Antibody Fv design against bovine mitochondrial acyl carrier protein

The target was the carrier domain of mitochondrial acyl carrier protein from Bos taurus: EGIKDRVLYVLKLYDKIDPEKLSVNSHFMKDLGLDSLDQVEIIMAMEDEFGFEIPDIDAEKLMCPQEIVDYIADKK

The starting Fv, with each chain numbered sequentially, was: VH: QVQLVQSGAEVKKPGASVKVSCKAFGYTRTYYVIHWVRQAPGQGLEWVGWILILDGTTNYAQKFQGRVTMTRDTSISTAYMELSRLRSDDTAVYYCARLLYYGKYSTIWGQGTMVTVSS VL: DIQMTQSPSSVSASVGDRVTIACRASESVGIRLNWYQQRPGKAPQLLIYAASNLASGVPSRFSGSGSGTDFTLTINSLQPEDFATYYCQQDFNSPFTFGGGTKLEIK

A model of the two together, with the target as the first chain:
Amino acid sequence: EGIKDRVLYVLKLYDKIDPEKLSVNSHFMKDLGLDSLDQVEIIMAMEDEFGFEIPDIDAEKLMCPQEIVDYIADKK
Amino acid sequence: QVQLVQSGAEVKKPGASVKVSCKAFGYTRTYYVIHWVRQAPGQGLEWVGWILILDGTTNYAQKFQGRVTMTRDTSISTAYMELSRLRSDDTAVYYCARLLYYGKYSTIWGQGTMVTVSS
Amino acid sequence: DIQMTQSPSSVSASVGDRVTIACRASESVGIRLNWYQQRPGKAPQLLIYAASNLASGVPSRFSGSGSGTDFTLTINSLQPEDFATYYCQQDFNSPFTFGGGTKLEIK
């Protein structure tokens, strides 16, 4: 509990995301219009919020808020 | 500590191509982009594009589309920028850089590579 | 493309002076505006990121302000090492364009 709220909070503060389009299943590229640089920035922001590094192989697979939530929950 | 070391100066004739390398030291992660920025003598900074080291995804300024190719070799932590059909106004210092990411506040620049295009 | 216009293109000043450099974007970049210092023969170095945040190791005499389209770099009490060229750059949308630069020269 709270992981989802924290992930969505970080994403709502990301200046390139339209908060009206943001949902837990919104795909960063397909639904939110972001590119690979944006995805890298989002993952770095999540690392800062949750206080740990996400290994490169795992980070590249996280393309929507729900995937980030599930990943962080699994690592608690 | 992280360093970007670029290949040496190049002298080329118009119509040729040049390939500049940028080797990263002290950083083994591939989850980052390398930007390329150039500066003609006495002129300002001009953004050329970026490449994501992980998968090779690129983004080029429209001015260079069709003439620039960015690649990388993750086994040796090296990014490349190739510029084809060179003109005299491509004479510049070419920098590779790891620029600011959200949540990360440091930048790392290579030392620059002078490319001279002369007839 | 987002065009970045810096003014002035050059300024002469003395050690101890206060200098202000302006940067204007052709459309809003929010706070995604960075300032770089470049000394002759050297790569640029980051001074200010996200409009107003000092980069690590940058003296407090440097400050940045602005949002949207209008931004300012201020240097209080100029030191001899501050005579260099300064560039703004937006990192809101690709291409990540730079301003034309402002050369700060000793009077």
């Amino acid at each position: 509990e709270g992981i989802k709220d924290r992930v969505l909070y970080v994403l709502k503060l990301y200046d390139k995301i339209d908060p009206e389009k943001l949902s837990v299943n919104s795909h960063f590229m397909k639904d939110l219009g972001l590119d690979s640089l944006d995805q890298v920035e989002i993952i770095m922001a999540m690392e800062d919020e949750f206080g740990f590094e996400i290994p490169d192989i795992d980070a590249e697979k996280l393309m929507c808020p729900q995937e980030i939530v599930d990943y962080i929950a699994d690592k608690k | 500590q992280v360093q970007l070391v670029q290949s040496g100066a190049e002298v080329k004739k118009p119509g040729a191509s040049v390939k500049v390398s940028c080797k990263a030291f002290g950083y083994t992660r591939t989850y980052y982009v390398i930007h390329w920025v150039r500066q003609a003598p006495g002129q300002g900074l001009e953004w050329v594009g970026w490449i994501l080291i992980l998968d090779g995804t690129t983004n080029y300024a429209q001015k260079f589309q069709g003439r620039v190719t960015m690649t990388r070799d993750t086994s040796i932590s090296t990014a490349y920028m190739e510029l084809s059909r060179l003109r005299s106004d491509d004479t510049a210092v070419y920098y590779c850089a790891r620029l600011l990411y959200y949540g990360k506040y440091s930048t790392i620049w290579g030392q620059g590579t002078m490319v001279t295009v002369s007839s | 493309d987002i065009q970045m216009t810096q003014s002035p293109s050059s300024v002469s000043a003395s050690v101890g002076d206060r200098v202000t450099i302006a940067c204007r974007a052709s459309e809003s970049v929010g706070i995604r505006l960075n300032w770089y210092q470049q000394r002759p023969g050297k790569a640029p170095q980051l001074l200010i990121y996200a409009a107003s945040n000092l980069a690590s190791g940058v003296p407090s005499r440097f400050s940045g302000s602005g949002s949207g389209t209008d931004f300012t770099l201020t240097i209080n009490s100029l030191q001899p090492e501050d005579f260099a060229t300064y560039y703004c750059q937006q990192d809101f949308n690709s291409p990540f364009t730079f301003g034309g630069g402002t050369k700060l020269e000793i009077k």

All structures and effects described here were computed rather than measured, with a prediction, not an assay, deciding each outcome.

1. Replacing VH Tyr31 with Ile in CDR-H1 and VH Tyr102 with Leu in CDR-H3 was predicted to diminish binding relative to the start. VH Tyr31 had hydrogen-bonded to target Gln39 and lain against target Val40, Ile43, Met44, Asp56 and Ala59, while VH Tyr102 had covered target Glu41 and Ala45. The new complex could not be modelled confidently. The smaller side chains may have left this helical surface poorly covered, but neither could be blamed individually.

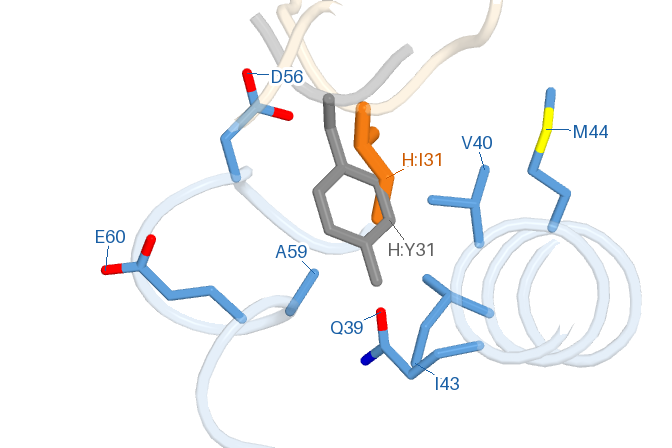
VH Tyr31 to Ile, with the old side chain in gray, the new one in orange and target residues, including Gln39, Val40 and Asp56, in blue. Here and below, any dashes link polar atoms that lie close in one sampled model; the text follows the consensus of the predictions, so the two can differ.

2. VH Leu54 to His, in CDR-H2, scored about level with the starting design and was not kept. Histidine preserved the contact with target Glu60 and added a hydrogen bond to it, while packing around target Val40 and Met44 was rearranged. A surface hydrogen bond often merely replaces one to water, which may explain the lack of gain.

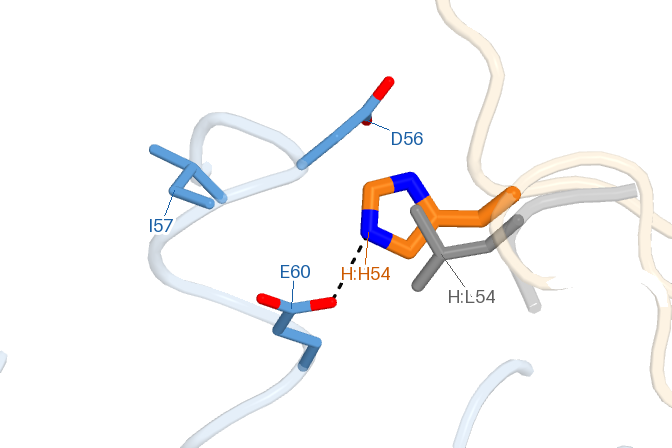
VH Leu54 to His beside target Asp56, Ile57 and Glu60.

3. For VH Tyr31 to Ala alone, the predicted effect was negative. No reliable arrangement of the complex emerged, but this single replacement showed that the tyrosine mattered in its own right. A methyl group presumably could neither reach target Gln39 nor cover the hydrophobic patch around target Val40 and Ile43.

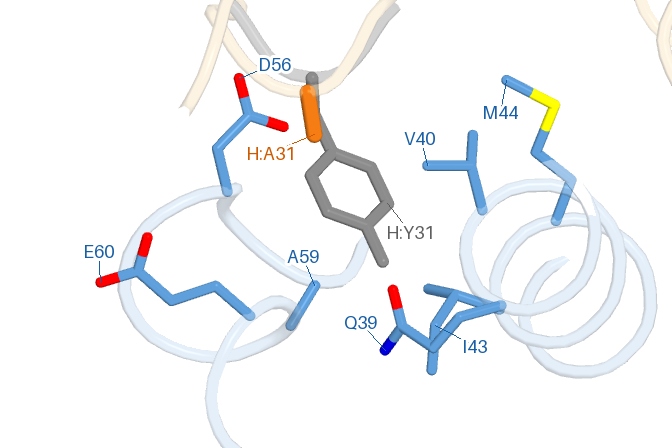
VH Tyr31 to Ala, with target residues including Gln39, Val40 and Ile43.

4. Combining VH Tyr31 to Ser with VH Leu54 to Lys gave a design that scored far below the start. Lysine could in principle pair with target Glu60, which the leucine had touched, but the model was too uncertain to show new contacts. Losing the aromatic ring probably contributed, although the lysine's share remained unknown.

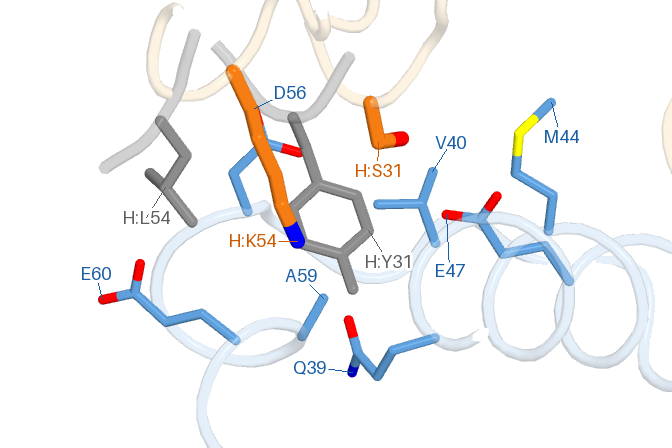
VH Tyr31 to Ser and VH Leu54 to Lys, with target residues including Gln39, Asp56 and Glu60.

5. VL Phe96 to Tyr, in CDR-L3, left predicted binding essentially unchanged. Either ring rested against target Leu37, and the added hydroxyl found no hydrogen-bonding partner on the target. Elsewhere, VH Tyr105 gained contact with target Met44 without evident benefit. The starting sequence remained the best design so far.

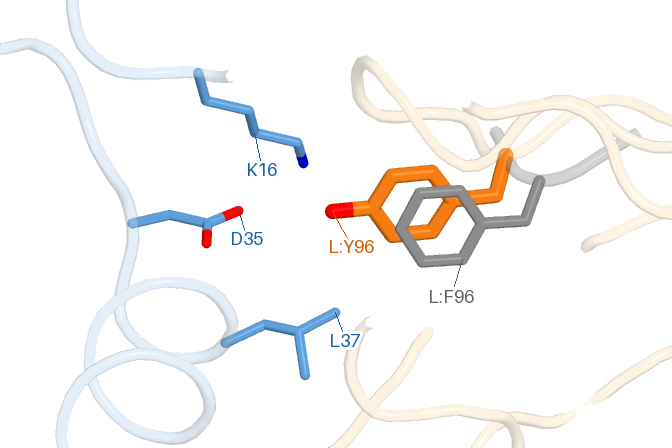
VL Phe96 to Tyr near target Lys16, Asp35 and Leu37.

6. VL Phe92 to Arg, also in CDR-L3, was predicted to boost binding and was carried forward. Arginine retained both the packing against target Lys16 and the backbone hydrogen bond to it, and added a salt bridge to target Asp15. Pairing a long, positive side chain with this acidic loop residue was the likely source of the gain. Meanwhile, VH Tyr105 met target Met44 and VH Tyr101 left target Val40.

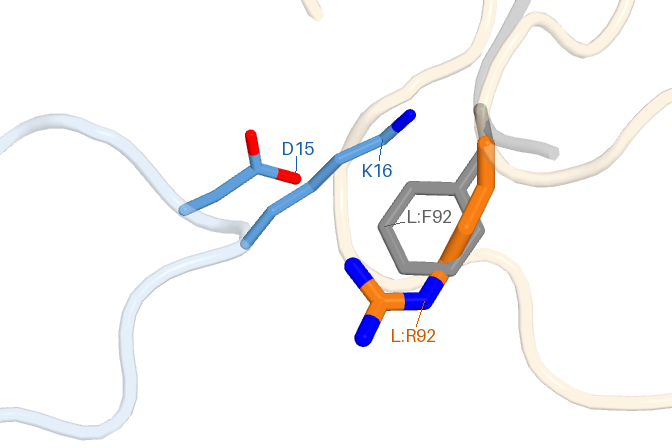
VL Phe92 to Arg beside target Asp15 and Lys16.

7. Together, VH Tyr31 to Lys and VL Arg32 to Tyr, in CDR-L1, were expected to reduce affinity sharply compared with design 6. VL Arg32 had formed salt bridges with target Asp15 and Glu41, despite lying near the like charge of target Lys16. Tyrosine could not supply that positive charge, and lysine at VH 31 put a charge where a ring had covered partly hydrophobic surface. Either could have hurt, and no trustworthy structure was available to distinguish them.

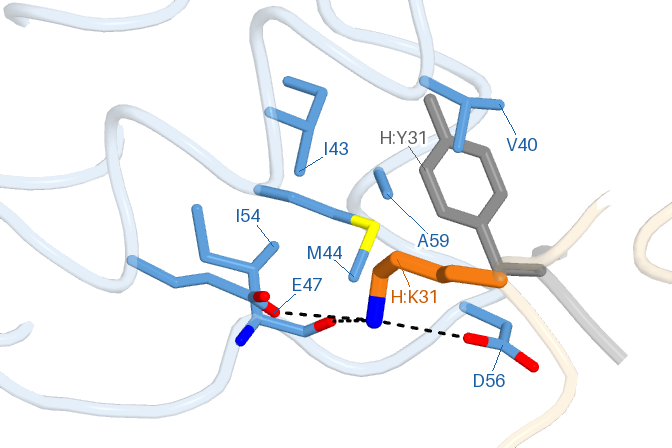
VH Tyr31 to Lys, with target residues including Val40, Ile43, Glu47 and Asp56.

8. The pairing of VH Lys104 to Leu in CDR-H3 with VL Ser52 to Lys in CDR-L2 had a strongly negative predicted effect. Neither position touched the target consistently before or after, although VH Tyr105 lost its contact with target Met44. The contacts did not explain so large a drop.

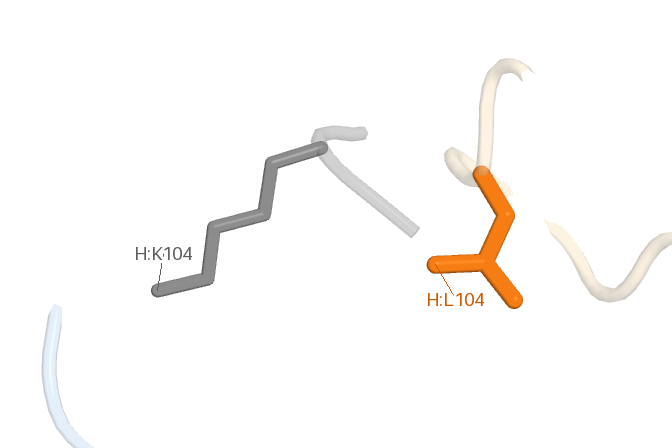
VH Lys104 to Leu, with the old binder laid onto the new pose and no target residue close enough to draw.

9. VH Arg29 to Lys, in CDR-H1, scored below design 6. Arginine had formed salt bridges with target Glu47, Glu53 and Asp56 and a hydrogen bond to the backbone of target Ile54. Lysine kept only the bridge to Glu47. Charge alone therefore seemed insufficient: arginine's broad guanidinium group can donate hydrogen bonds across a wider span than lysine's compact amino group.

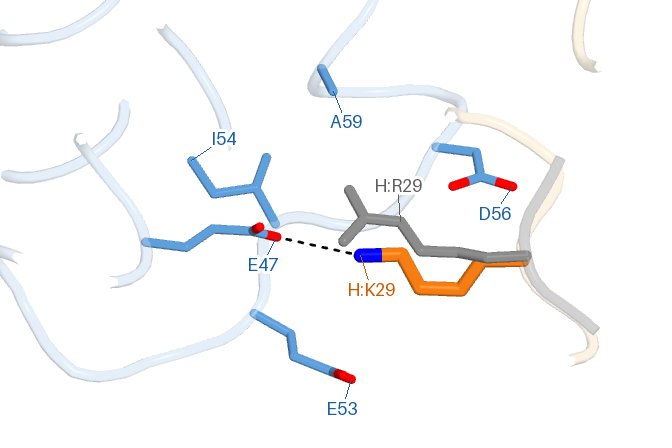
VH Arg29 to Lys, with target residues including Glu47, Glu53, Ile54 and Asp56.

10. VH Leu54 to Trp, made with VL Asn93 to His in CDR-L3, was expected to enhance affinity, and both entered the best design so far. Where leucine had touched only target Glu60, tryptophan spread across target Asp56, Ile57 and Glu60 and hydrogen-bonded to Glu60. VH Tyr31 also gained packing against target Gln39. VL 93 made no lasting contact in either form, so the large indole ring was the likelier contributor, though this design did not isolate it.

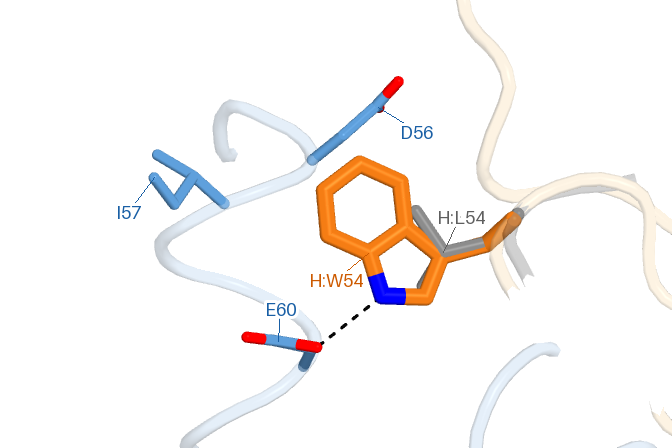
VH Leu54 to Trp beside target Asp56, Ile57 and Glu60.

11. VL Phe96 to Tyr, now made on design 10, had a neutral predicted effect and was not retained. The ring again lay against target Leu37 with or without the hydroxyl. Agreement across both backgrounds suggested that the shared ring supplied what this site needed.

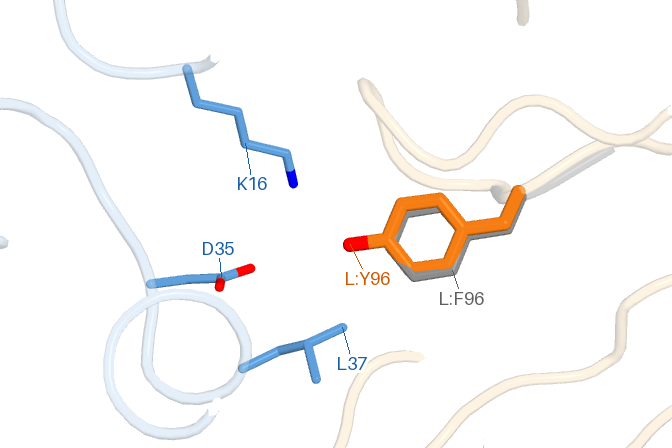
VL Phe96 to Tyr with target Lys16, Asp35 and Leu37.

12. VH Tyr31 to Phe scored about the same as design 10, which stayed in place. The hydrogen bond to target Gln39 disappeared, as did the one between VH Trp54 and target Glu60. However, phenylalanine kept the ring's packing and the backbone hydrogen bond to target Asp56, and also reached target Ile43. Set beside the alanine result, this suggested that the ring mattered much more than its hydroxyl.

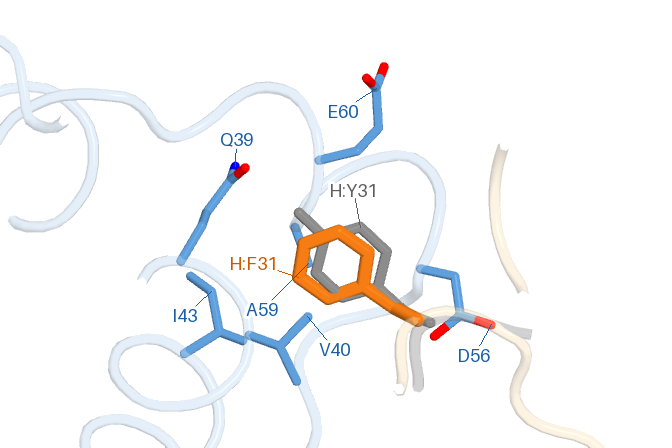
VH Tyr31 to Phe, with target residues including Gln39, Val40, Ile43 and Asp56.

13. With VH Thr30 to Leu, in CDR-H1, the predicted effect was positive, making this the best design so far. Threonine had hydrogen-bonded to target Asp56 through both its backbone and its side chain. Leucine kept only the backbone bond and gained no new partner, so the contacts did not account for the improvement.

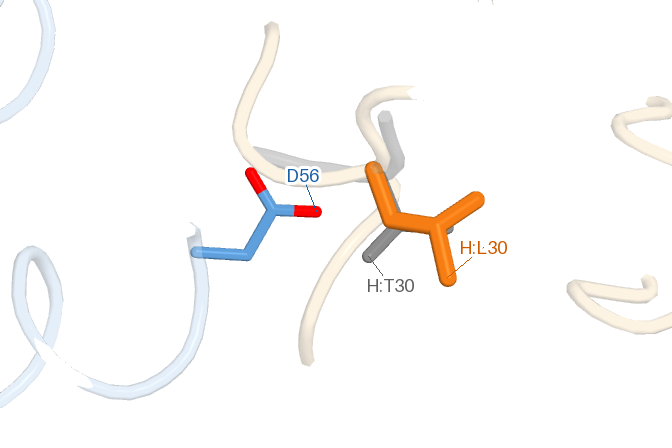
VH Thr30 to Leu beside target Asp56.

14. VH Trp50 to Pro and VH Thr57 to Leu, both in CDR-H2, were predicted to diminish binding greatly. Tryptophan had packed against target Leu37, which proline hardly reached, while VH 57 only grazed target Ser36 in either form. The binder shifted, gaining contacts with target Ile43 and Met44 but losing others, including the salt bridge from VH Arg29 to target Glu53. Lost cover over Leu37 and proline's backbone constraints were plausible causes, though neither replacement was tested alone.

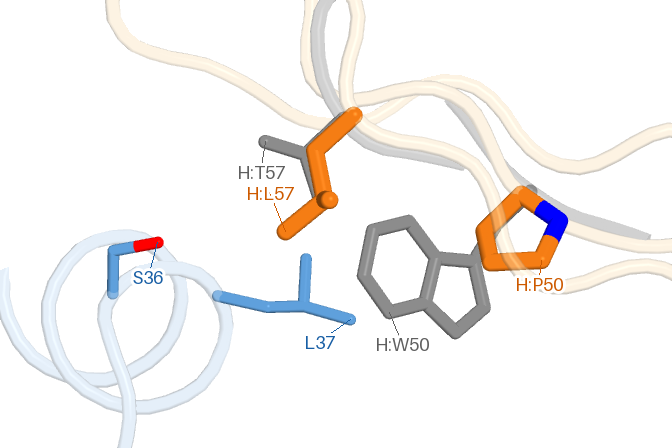
VH Trp50 to Pro and VH Thr57 to Leu near target Ser36 and Leu37, with the old binder laid onto the new pose.

15. In CDR-H3, VH Tyr102 to Leu with VH Gly103 to Glu left expected affinity about where it was, and neither was kept. Leucine still touched target Met44 and Ala45 but no longer Glu41. Glycine had brushed target Asp48, whereas glutamate found no stable partner. An aliphatic side chain thus appeared adequate at VH 102, at least in this pairing.

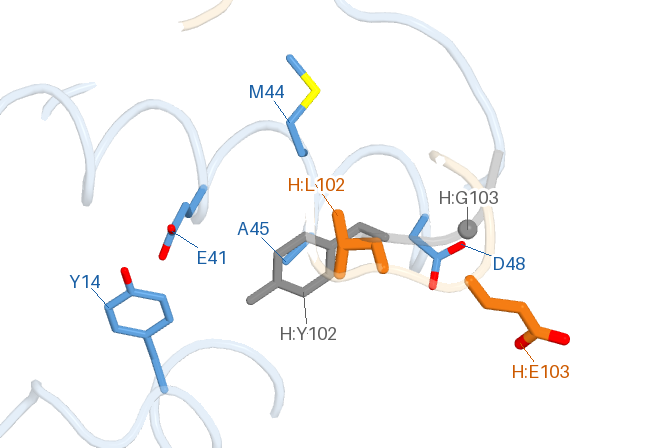
VH Tyr102 to Leu and VH Gly103 to Glu, with target residues including Glu41, Met44, Ala45 and Asp48.

16. VH Tyr31 to Ile and VH Tyr102 to Leu, repeated on design 13, scored far below it. Isoleucine touched only target Val40 and Ile43, giving up the hydrogen bonds to target Gln39 and Asp56, and leucine touched only target Ala45. VH Trp54 also lost much of its hold, although VH Tyr101 gained contact with target Tyr14 and Glu41. Because VH Leu102 had been tolerated in design 15, the missing ring at VH 31 was the more probable cause.

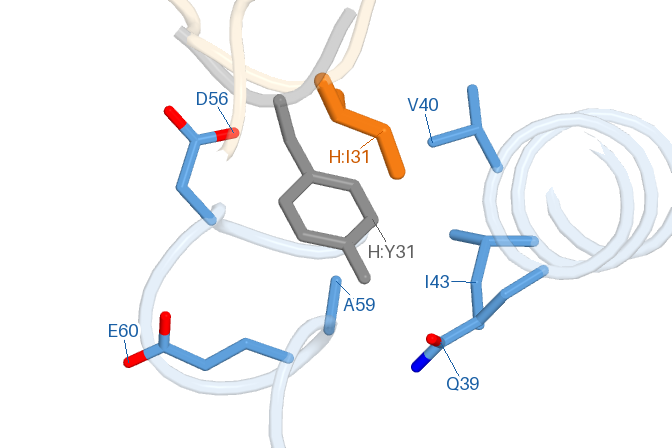
VH Tyr31 to Ile, with target residues including Gln39, Val40, Ile43 and Asp56.

17. The reversion VH Trp54 to Leu was expected to reduce affinity relative to design 13. Leucine touched only target Glu60, without a hydrogen bond. VH Tyr31 gained contact with target Ile43 and Met44 but lost its packing against target Gln39 and its backbone bond to target Asp56. With VL His93 still present, this design isolated the benefit of tryptophan, which may have included helping to seat VH Tyr31.

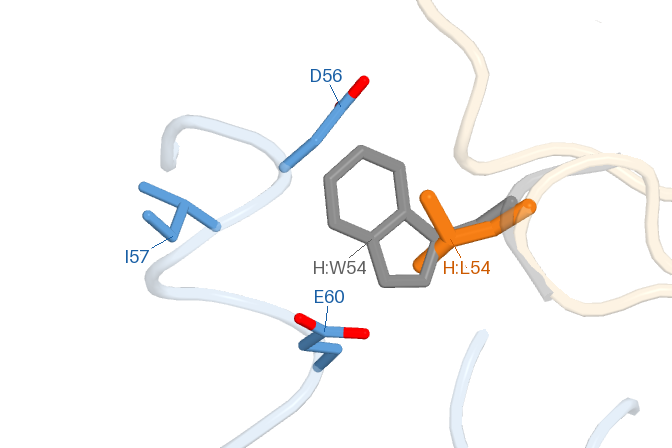
VH Trp54 to Leu beside target Asp56, Ile57 and Glu60.

18. VH Tyr105 to His, in CDR-H3, made no clear difference to predicted binding and was not adopted. Tyrosine had leaned on target Met44 and hydrogen-bonded to target Glu47, whereas histidine made no persistent contact. Those interactions apparently contributed little.

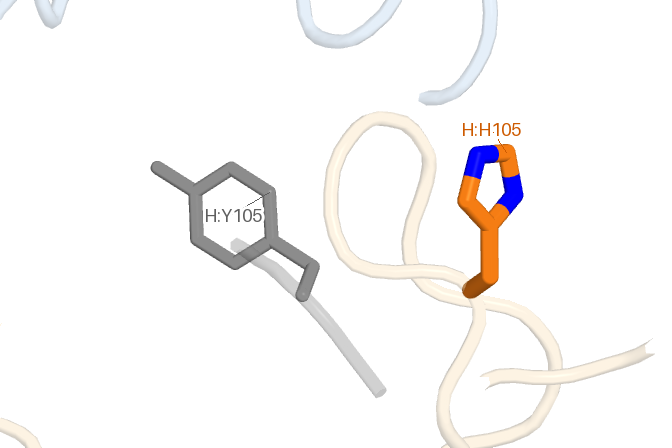
VH Tyr105 to His, with the old binder laid onto the new pose and no target residue close enough to draw.

The best design overall was design 13, which scored far above the start and had a confidently predicted interface. It carried VH Thr30 to Leu, VH Leu54 to Trp, VL Phe92 to Arg and VL Asn93 to His.

Its sequence was: VH: QVQLVQSGAEVKKPGASVKVSCKAFGYTRLYYVIHWVRQAPGQGLEWVGWILIWDGTTNYAQKFQGRVTMTRDTSISTAYMELSRLRSDDTAVYYCARLLYYGKYSTIWGQGTMVTVSS VL: DIQMTQSPSSVSASVGDRVTIACRASESVGIRLNWYQQRPGKAPQLLIYAASNLASGVPSRFSGSGSGTDFTLTINSLQPEDFATYYCQQDRHSPFTFGGGTKLEIK

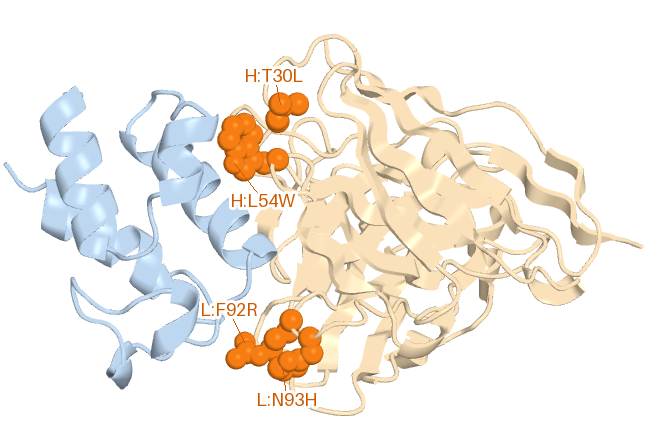
The whole final complex, with the target in pale blue, the binder in pale orange and side chains that differ from the start as orange spheres.

Against this target, the predictions favored aromatic rings on the helical surface and arginines at the acidic sites around it. VH 31 was best served by Tyr or Phe lying across target Gln39, Val40, Asp56 and Ala59, and VH 54 by Trp spanning target Asp56, Ile57 and Glu60. Arg was preferred at VH 29, facing target Glu47, Glu53 and Asp56, and at VL 92, facing target Asp15. Leu was favored over Thr at VH 30 for reasons the contacts did not reveal, while the value of VL His93 remained unknown.

The predictions also supported keeping VH Trp50 over target Leu37 and VL Arg32 beside target Glu41, though only on the evidence of paired replacements. VL 96 accepted Phe or Tyr, and VH 102, 103 and 105 appeared to allow some variation. The changes to avoid, as modelled, were a non-aromatic residue at VH 31, Lys at VH 29, a return to Leu at VH 54, and the combinations of VH Pro50 with VH Leu57 and of VH Leu104 with VL Lys52.